Thymidylate kinase phosphorylates thymidine monophosphate on the way to a building block of DNA, and the version targeted here comes from Myxococcota. The site of interest lies toward its C-terminal end, where helices, a short strand and connecting loops share one surface.

Target sequence: MNEQPTAQAPRFVVFEGIDGSGTTTQQARVAERLRARGHRVHETREPSTGQIGELARALLAVVPGRPVTVDPAALALLFAADRLEHLTREVEPALARGEIVICDRYVISSWVYQSLECDGAWVRTLNARARWPDLTFVFDLDPTLALARVAQRRASTGQVVERFDVPQTQRDLARGYAEVLADQLDGVERVDASLSIDAVTEAIVGRCIAHGL

Starting design, a 70-residue minibinder: DDDIKLVKTVKIGKYTFFVFRDDDGNIKVVVLSEETWPKIAATYKDGEITLSEDAPYKEEVVEIIEKILQ

Backbone model:
Amino acid sequence: MNEQPTAQAPRFVVFEGIDGSGTTTQQARVAERLRARGHRVHETREPSTGQIGELARALLAVVPGRPVTVDPAALALLFAADRLEHLTREVEPALARGEIVICDRYVISSWVYQSLECDGAWVRTLNARARWPDLTFVFDLDPTLALARVAQRRASTGQVVERFDVPQTQRDLARGYAEVLADQLDGVERVDASLSIDAVTEAIVGRCIAHGL
Amino acid sequence: DDDIKLVKTVKIGKYTFFVFRDDDGNIKVVVLSEETWPKIAATYKDGEITLSEDAPYKEEVVEIIEKILQ
């Protein structure tokens, strides 16, 4: 006796936001909470650890005294290429095994970051073949507060500054994510990233449970 | 040019205040300590200073903003 399929709980979950908004921290925390609920969870990120993703990451690194020589359109193409390869080699196999995938950055990152220097319609076209996530959390945070968090983190760790992590783009990036939220796309939900680390985790986990996880 | 610049860092007691100014001339002051999560302590926008209700050292924060505006 076969029951009618129930509405599928989200399996492909994405975290989006400007640097300093807490996506990486929350990815680890939410993954642990979903595992405690009996789920198998695959954590990943973009740019991926594949060859294309590593090249894109290398081109993002800011080196003092070294001019930026890569065409912004070439960067947009590299991110889109990395995404399709990442889907094929990592994300789709994990989903086929029945795992939840939590991906730190995905298509919306390209829409927001690459549209700073490229035509936005073209960037969307480049990414039109990418699998759309079941659920995307966009971490909403005041860009000045995000910069303060980045400044605090760099003072304690000495992290390398990436091309898009510098203050000159933070307002534009925050505005880009706010515009995506205003479009009210299916599966895209706002997270108030100004809350404490624990409160953000509880908010995200609560939404995951509400969706059937 | 940076669209938001860190223009001053001030330590008062256990707190550090990061003072940012954007291209529109708006000012935001972020307060933190070793024990606290960073929060907006004050903003200056459209000629008005707004203080967060729980901001420490409110008078000193106003003085910092006013000196930057001189």
């Amino acid at each position: 006796m076969n029951e009618q399929p129930t509405a599928q709980a989200p399996r492909f979950v994405v975290f989006e936001g400007i640097d300093g908004s807490g996506t990486t921290t929350q990815q680890a925390r939410v993954a642990e909470r979903l595992r405690a609920r009996g789920h198998r969870v695959h954590e990943t990120r973009e740019p991926s650890t594949g060859q294309i993703g590593e090249l894109a990451r290398a081109l993002l690194a800011v080196v003092p005294g070294r001019p930026v020589t890569v065409d912004p359109a070439a960067l947009a193409l590299l991110f889109a290429a990395d995404r399709l390869e990442h889907l094929t080699r990592e994300v789709e196999p994990a989903l086929a095994r029945g795992e939840i995938v939590i991906c730190d950055r995905y298509v919306i990152s390209s829409w927001v970051y690459q549209s700073l220097e490229c035509d936005g319609a073209w960037v969307r076209t480049l990414n039109a073949r990418a699998r759309w996530p079941d659920l995307t959390f966009v971490f909403d945070l005041d860009p000045t507060l995000a910069l303060a968090r980045v400044a605090q983190r760099r003072a304690s760790t000495g992290q390398v500054v990436e091309r898009f992590d510098v203050p000159q783009t933070q307002r534009d990036l925050a505005r880009g994510y706010a515009e995506v939220l205003a479009d009210q796309l299916d599966g895209v939900e706002r997270v108030d990233a100004s809350l404490s680390i624990d409160a953000v985790t509880e908010a995200i986990v609560g939404r995951c449970i509400a969706h059937g996880l | 040019d940076d669209d938001i610049k860190l223009v001053k860092t001030v330590k008062i007691g256990k707190y550090t205040f990061f003072v940012f100014r954007d291209d529109d001339g708006n000012i935001k002051v972020v307060v933190l300590s070793e024990e606290t999560w960073p929060k907006i302590a004050a903003t200056y926008k459209d000629g008005e200073i707004t203080l967060s209700e729980d901001a420490p050292y409110k008078e000193e924060v106003v003085e910092i903003i006013e000196k930057i505006l001189q």

All structures and binding effects described here were computed, not measured in a laboratory. A script made each variant from the best design so far, called the parent. Edits always refer to the binder, and residues numbered above 70 belong to the target.

## Variant 1: positions 24 and 28

With Asp24→Asn + Lys28→His, the binder's predicted hold on the target loosened. The edits removed a negative charge from a loop and replaced a lysine in strand 3 with a mostly neutral ring. Neither design could be placed reliably on the target, so contacts offered no explanation.

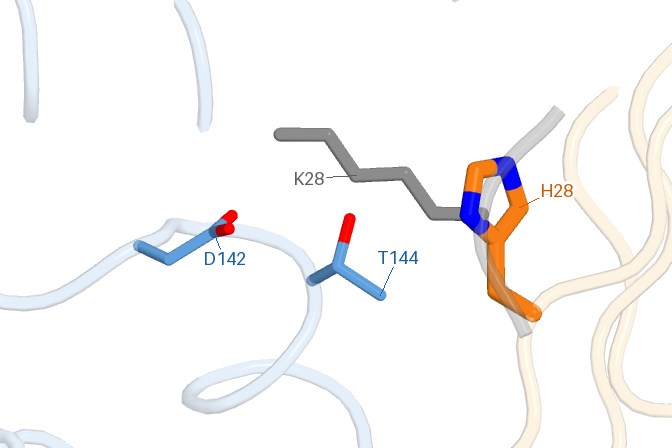
Lys28→His near target Asp142 and Thr144, with the old side chain in gray, the new one in orange and target residues in blue. Each close-up shows one of several predicted models, with close polar atoms joined by dashes; the text follows the consensus of the predictions, so the two can differ.

## Variant 2: positions 4, 20 and 23

Upon Ile4→Pro + Phe20→Trp + Asp23→Ser, the modelled complex formed less readily. The edits fell in strand 1, strand 2 and a loop, and the binding position remained uncertain. Proline lacks the backbone NH used in strand pairing and may have suited position 4 poorly, but it was not tested alone.

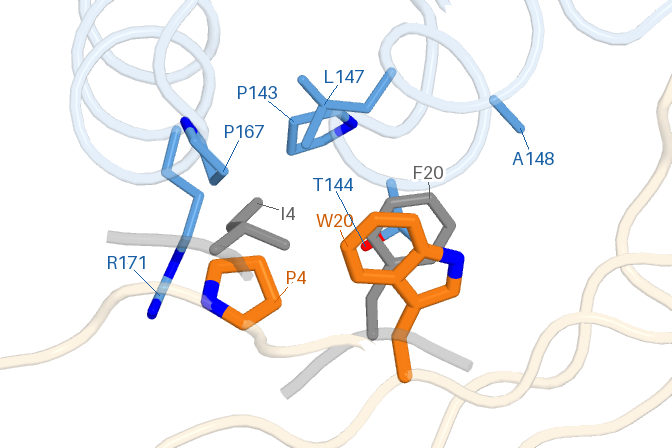
Ile4→Pro and Phe20→Trp, with target Pro143, Thr144, Leu147, Ala148, Pro167 and Arg171.

## Variant 3: position 3

Asp3→Asn was predicted to make a weaker binder than the parent. It neutralized a side chain in the N-terminal loop while preserving its size. Without a dependable model of either complex, the cause stayed unclear.

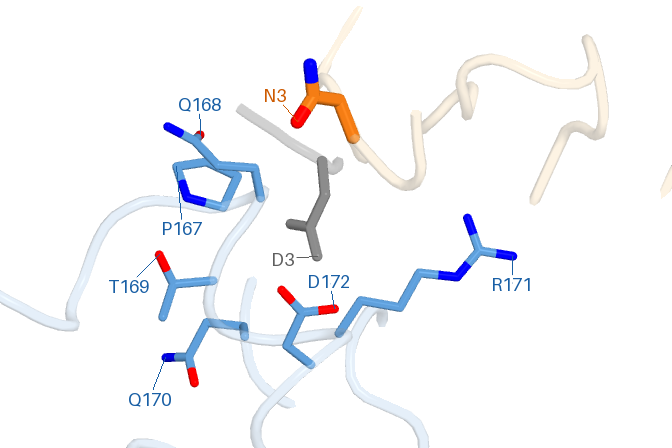
Asp3→Asn beside the target stretch from Pro167 to Asp172.

## Variant 4: positions 1, 3 and 30

Computed affinity after Asp1→Arg + Asp3→Glu + Val30→Ile stood below the parent's. The N-terminal loop became less negative and strand 3 slightly bulkier, but again no trustworthy interface emerged to explain the result.

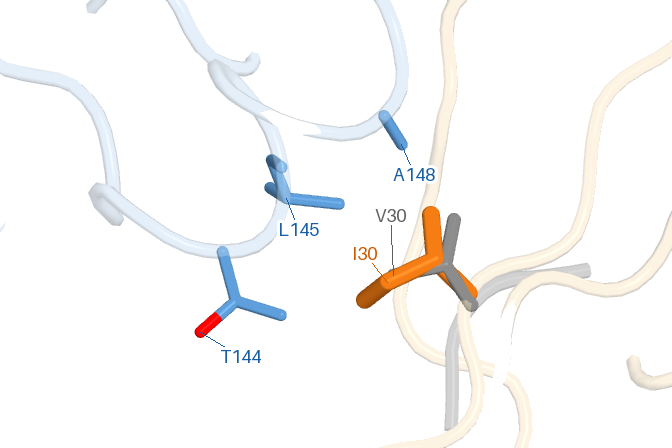
Val30→Ile near target Thr144, Leu145 and Ala148.

## Variant 5: positions 1 and 2

With Asp1→Glu + Asp2→Tyr, the predicted hold was essentially unchanged. In the N-terminal loop, Tyr2 rested against target Val166 and Pro167, reasonable partners for an aromatic ring, while Glu1 grazed Gln168 and Thr169. These contacts brought no clear advantage, and the starting design remained the parent.

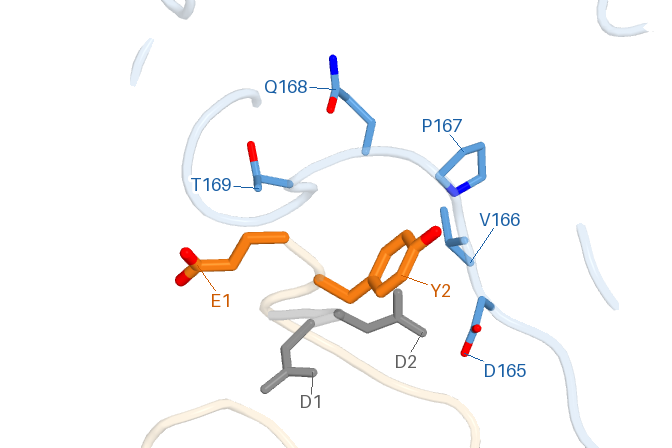
Asp1→Glu and Asp2→Tyr along target residues Asp165 to Thr169.

## Variant 6: positions 18 and 37

Upon Phe18→Tyr + Trp37→Pro, the modelled complex formed more readily, and this variant became the parent. The binder now had a defined position on the target. Tyr18, in strand 2, lay against target Ala148, Ala151 and Gln152 and hydrogen-bonded to the Gln152 backbone. Small alanines leave room for a ring on a helix surface, and tyrosine adds a hydroxyl that phenylalanine lacks.

Pro37 made no lasting contact but may have stiffened its loop. Since the edits came together, neither could take sole credit.

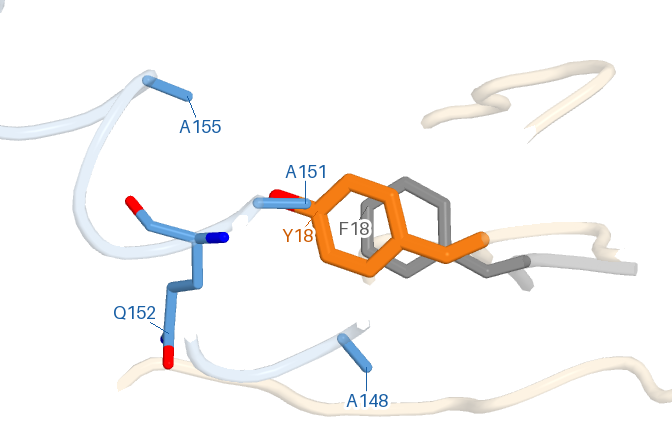
Phe18→Tyr with target Ala148, Ala151, Gln152 and Ala155.

## Variant 7: position 38

The Pro38→Val variant was a weaker predicted binder than its parent. The loop proline had leaned on target Arg149, and valine reached Leu145 as well. Elsewhere, however, binder Asp3 lost its contact with target Thr169 and its hydrogen bonds to the backbone of Gln170 and Arg171. Those losses may have outweighed the added hydrophobic contact.

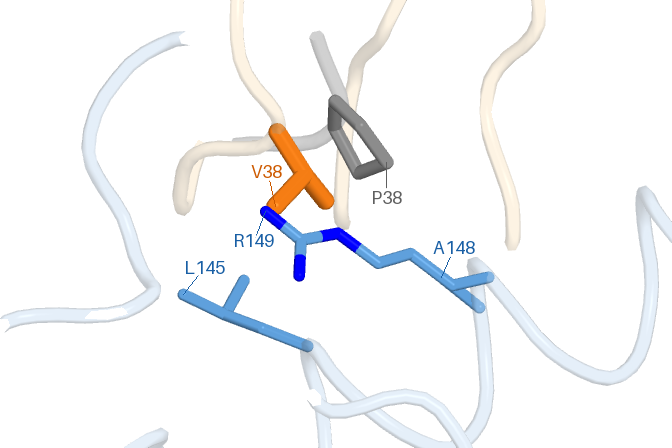
Pro38→Val near target Leu145, Ala148 and Arg149.

## Variant 8: positions 32 and 38

Predicted affinity after Leu32→Gly + Pro38→Tyr fell below the parent's. Leu32, in strand 3, had covered target Gln152, and glycine gave up that contact. Tyr38 left target Arg149 to nestle against Gln152 and hydrogen-bond with it, while Asp3 again lost its bonds to the target backbone. Glycine tends to destabilize strands, which may have added to the cost.

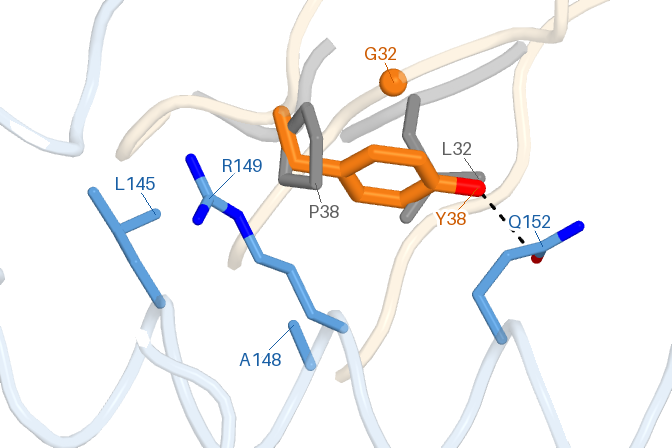
Leu32→Gly and Pro38→Tyr, with target Leu145, Ala148, Arg149 and Gln152.

## Variant 9: positions 2, 35 and 40

With Asp2→Asn + Glu35→Asp + Ile40→Lys, the computed hold loosened. Position 2, previously at the fringe of the interface, gained a hydrogen bond from its backbone to target Arg171, while loop position 35 stayed out of steady contact. In strand 4, Ile40 had sat against target Leu145, which lysine only brushed. Asp3 also lost its bonds to the target backbone, leaving several possible causes.

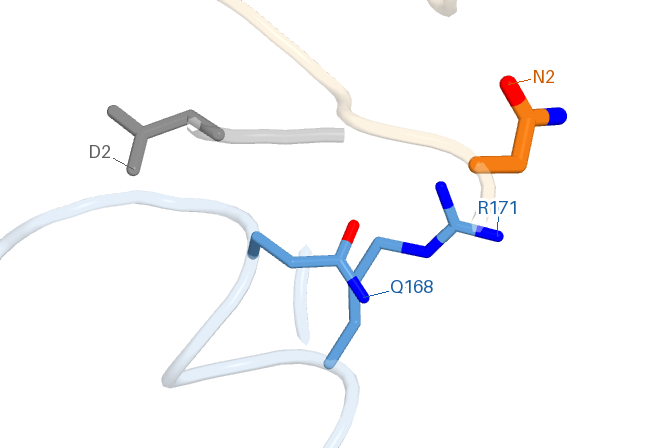
Asp2→Asn near target Gln168 and Arg171, with the old binder laid onto the new pose.

## Variant 10: positions 35 and 40

Upon Glu35→Asp + Ile40→Lys, the complex was predicted to form less readily. Lys40 again only skimmed target Leu145, Asp35 found no steady partner, and the same Asp3 bonds disappeared. The edit at position 2 was therefore not needed for a decline.

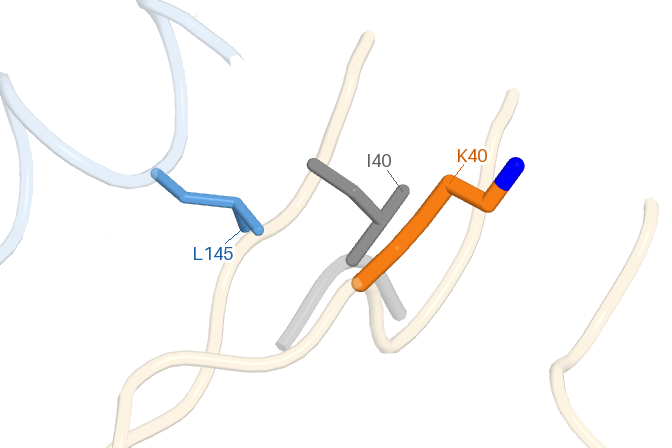
Ile40→Lys beside target Leu145.

## Variant 11: positions 3, 35 and 36

Asp3→Asn + Glu35→Asp + Thr36→Gly gave a weaker modelled binder than the parent. Asp3 had formed a salt bridge with target Arg171 alongside its bonds to the target backbone, whereas neutral Asn3 hydrogen-bonded to Gln168 instead. Binder Ile4 also slipped off target Pro143 and Leu147. The other edits seemed to offer little in return: Asp35 grazed target Ile197, and position 36 remained without a steady partner.

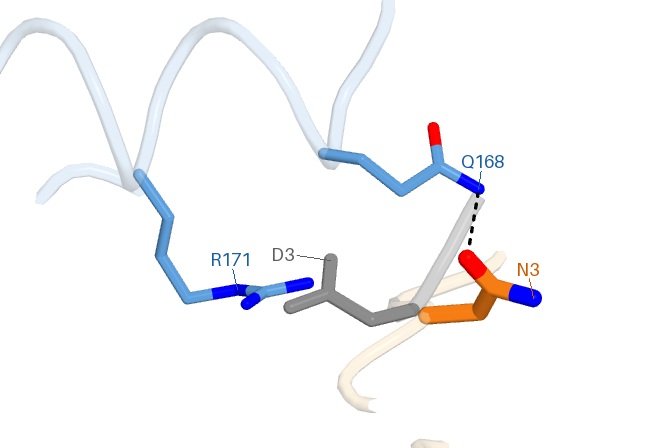
Asp3→Asn near target Gln168 and Arg171, with the old binder superimposed on the new pose.

## Variant 12: position 40

Expected affinity after Ile40→Lys alone stood below the parent's. Close contact between position 40 and target Leu145 faded, suggesting that a flexible, charged side chain was a poor substitute for isoleucine beside this hydrophobic residue. Asp3 also lost its salt bridge and its bonds to the target backbone, so the cost may not have been purely local.

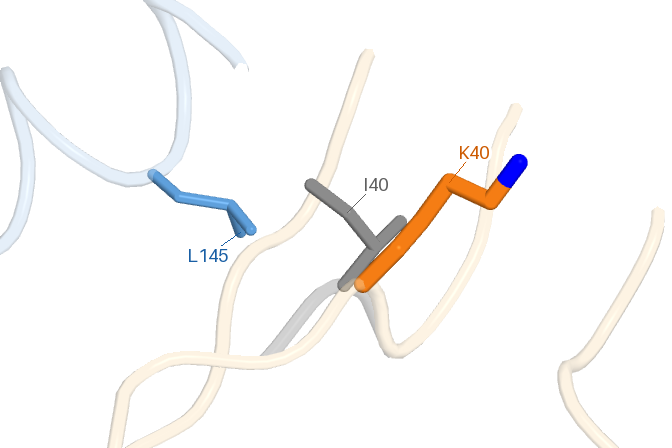
Ile40→Lys and target Leu145.

## Variant 13: position 2

With Asp2→Asn alone, the predicted hold slackened. Aspartate had lightly touched target Arg163 and Gln168, and asparagine did the same with Gln168 and Arg171. The likelier cause lay next door, where Asp3 lost target Thr169 and its bonds to the target backbone.

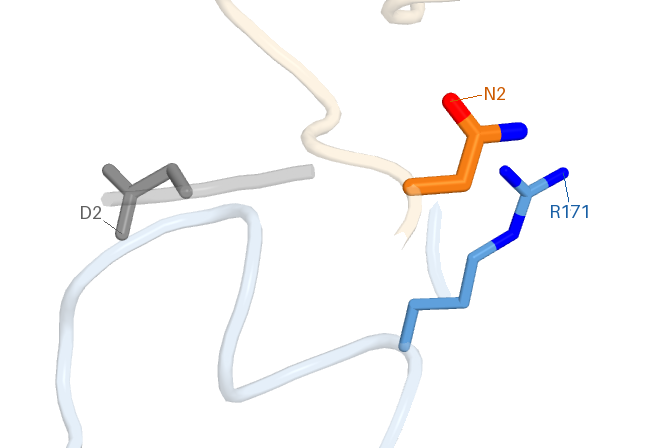
Asp2→Asn near target Arg171, with the old binder laid onto the new pose.

## Variant 14: position 35

Upon Glu35→Asp alone, the modelled complex formed less readily. Neither the longer nor the shorter acid touched the target consistently, so local contacts did not explain this. Binder Asp2 gained a salt bridge to target Arg171 while Asp3 again lost its bonds to the target backbone, hinting at an indirect effect.

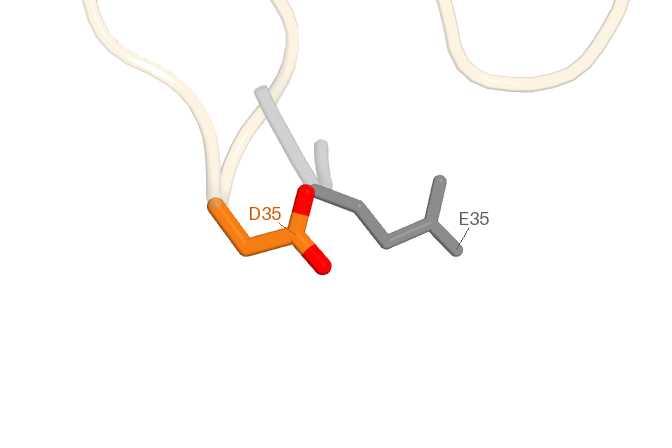
Glu35→Asp, with no target residue close enough to be drawn.

## Variant 15: positions 3, 35 and 38

Asp3→Asn + Glu35→Asp + Pro38→Val made a stronger predicted binder, which became the parent. Asn3 gave up the contacts around target Arg171, and Ile4 shifted to target Pro167. Val38 kept proline's contact with target Arg149, added Leu145 and Ser194, and formed a backbone-to-backbone hydrogen bond with Ser194. Nearby, Pro37 settled against target Leu195 and Asp35 brushed Ser196.

Unlike proline, valine has a backbone NH to donate, which may have helped the loops pair. Yet each edit had lowered predicted binding alone (Asp3→Asn on the starting design), so the benefit appeared to depend on combining edits.

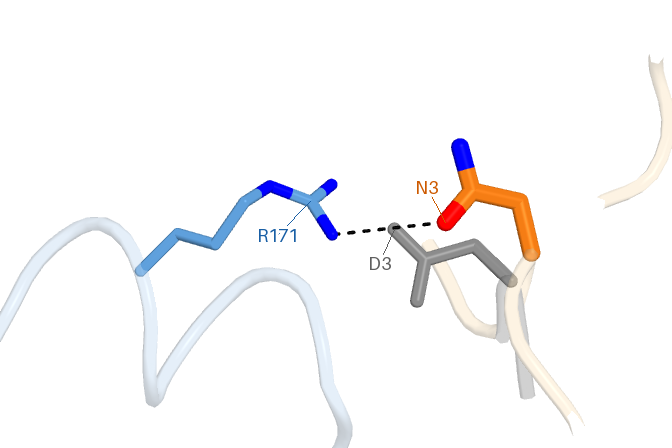
Asp3→Asn near target Arg171, with the old binder overlaid on the new pose.

## Variant 16: position 36

Computed affinity after Thr36→Gly rose above the parent's, and the edit was carried forward. Threonine had grazed target Ser196, and glycine made only light contact with Arg149, Leu195 and Ser196. Its neighbours gained more: Asp35 now lay against target Ile197 with a backbone-to-backbone hydrogen bond, and Pro37 met Ser196.

Glycine's flexibility plausibly let the loop follow the target more closely. It had not rescued variant 11, perhaps because that loop still carried Pro38.

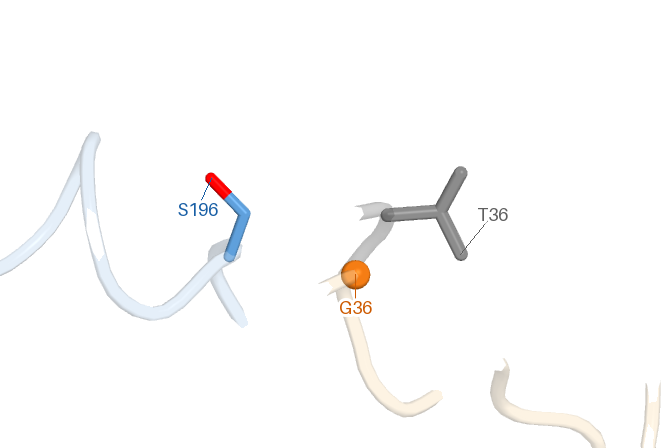
Thr36→Gly beside target Ser196.

## Variant 17: positions 6, 30 and 32

With Leu6→Val + Val30→Ile + Leu32→Tyr, the predicted hold loosened sharply. In the parent, Leu6 in strand 1 lay against target Phe164 and paired with its backbone. In strand 3, Val30 fitted against target Leu145 and Ala148, and Leu32 against Arg149 and Gln152. The variant could no longer be placed reliably. Larger side chains may have crowded the helix, but no single edit could be blamed.

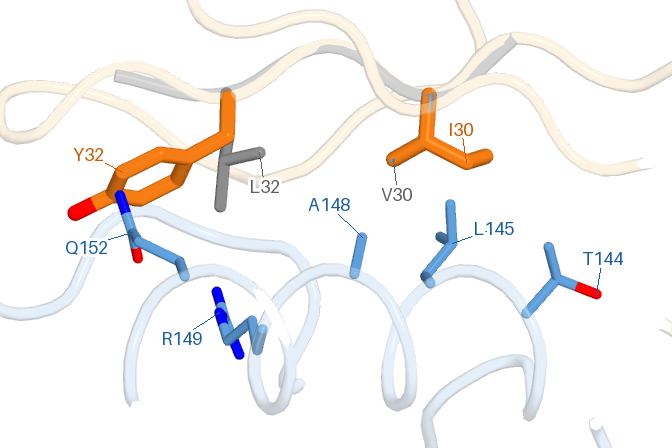
Val30→Ile and Leu32→Tyr laid onto the parent's pose, with target Thr144, Leu145, Ala148, Arg149 and Gln152.

## Variant 18: positions 1, 18 and 32

Upon Asp1→His + Tyr18→Phe + Leu32→Tyr, the modelled complex formed far less readily. Position 1 traded its backbone's hydrogen bond to target Arg171 for a bond to Gln168. Phe18 kept tyrosine's contacts with target Ala148, Ala151 and Gln152, while Tyr32 kept Gln152 but lost Arg149. Leu32→Tyr appeared in both steep declines, making it a suspect, although it was never tested alone.

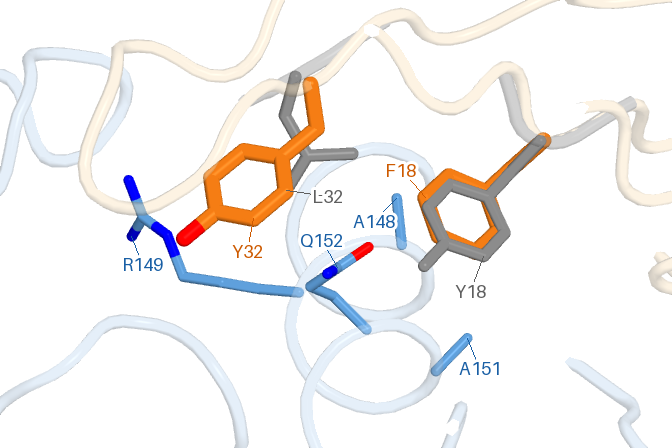
Tyr18→Phe and Leu32→Tyr, with target Ala148, Arg149, Ala151 and Gln152.

## What this target wants

The best design was variant 16, predicted to bind far better than the start. It carried Asp3→Asn + Phe18→Tyr + Glu35→Asp + Thr36→Gly + Trp37→Pro + Pro38→Val.

Final sequence: DDNIKLVKTVKIGKYTFYVFRDDDGNIKVVVLSEDGPVKIAATYKDGEITLSEDAPYKEEVVEIIEKILQ

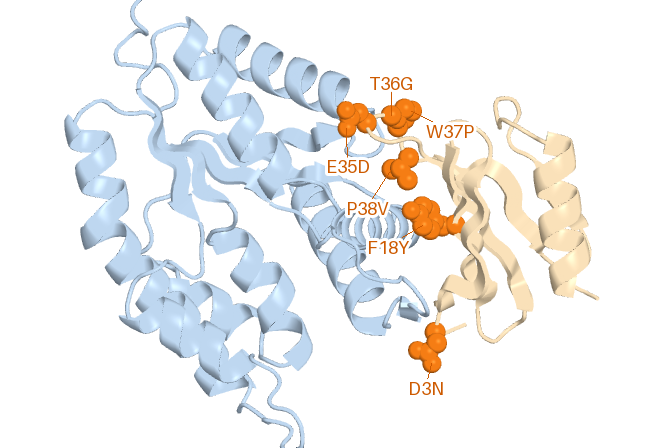
The final complex, with the target in pale blue, the binder in pale orange and side chains that differ from the start as orange spheres.

The predictions favored a largely hydrophobic sheet laid across the target helix from Thr144 to Gln152. The binder's aromatic Tyr18 and Phe20 covered the area around the helix's alanines, while aliphatic Val30 and Ile40 met target Leu145, and Leu32 met Arg149 and Gln152.

They also favored backbone pairing on either side. Binder Ile4 and Leu6 paired with target Val166 and Phe164, adding hydrophobic contact, while the backbones of Asp1 and Asp2 bonded to target Arg171. In the binder loop, Asp35 and Val38 paired with target Ile197 and Ser194, with a flexible glycine and a proline between them.

The predictions argued against lysine at position 40 and, less certainly, against glycine or tyrosine at 32 and proline at 4. Losing Asp3's bonds to the target backbone was disfavored too, except when the binder loop at positions 35 to 38 gained backbone pairing of its own.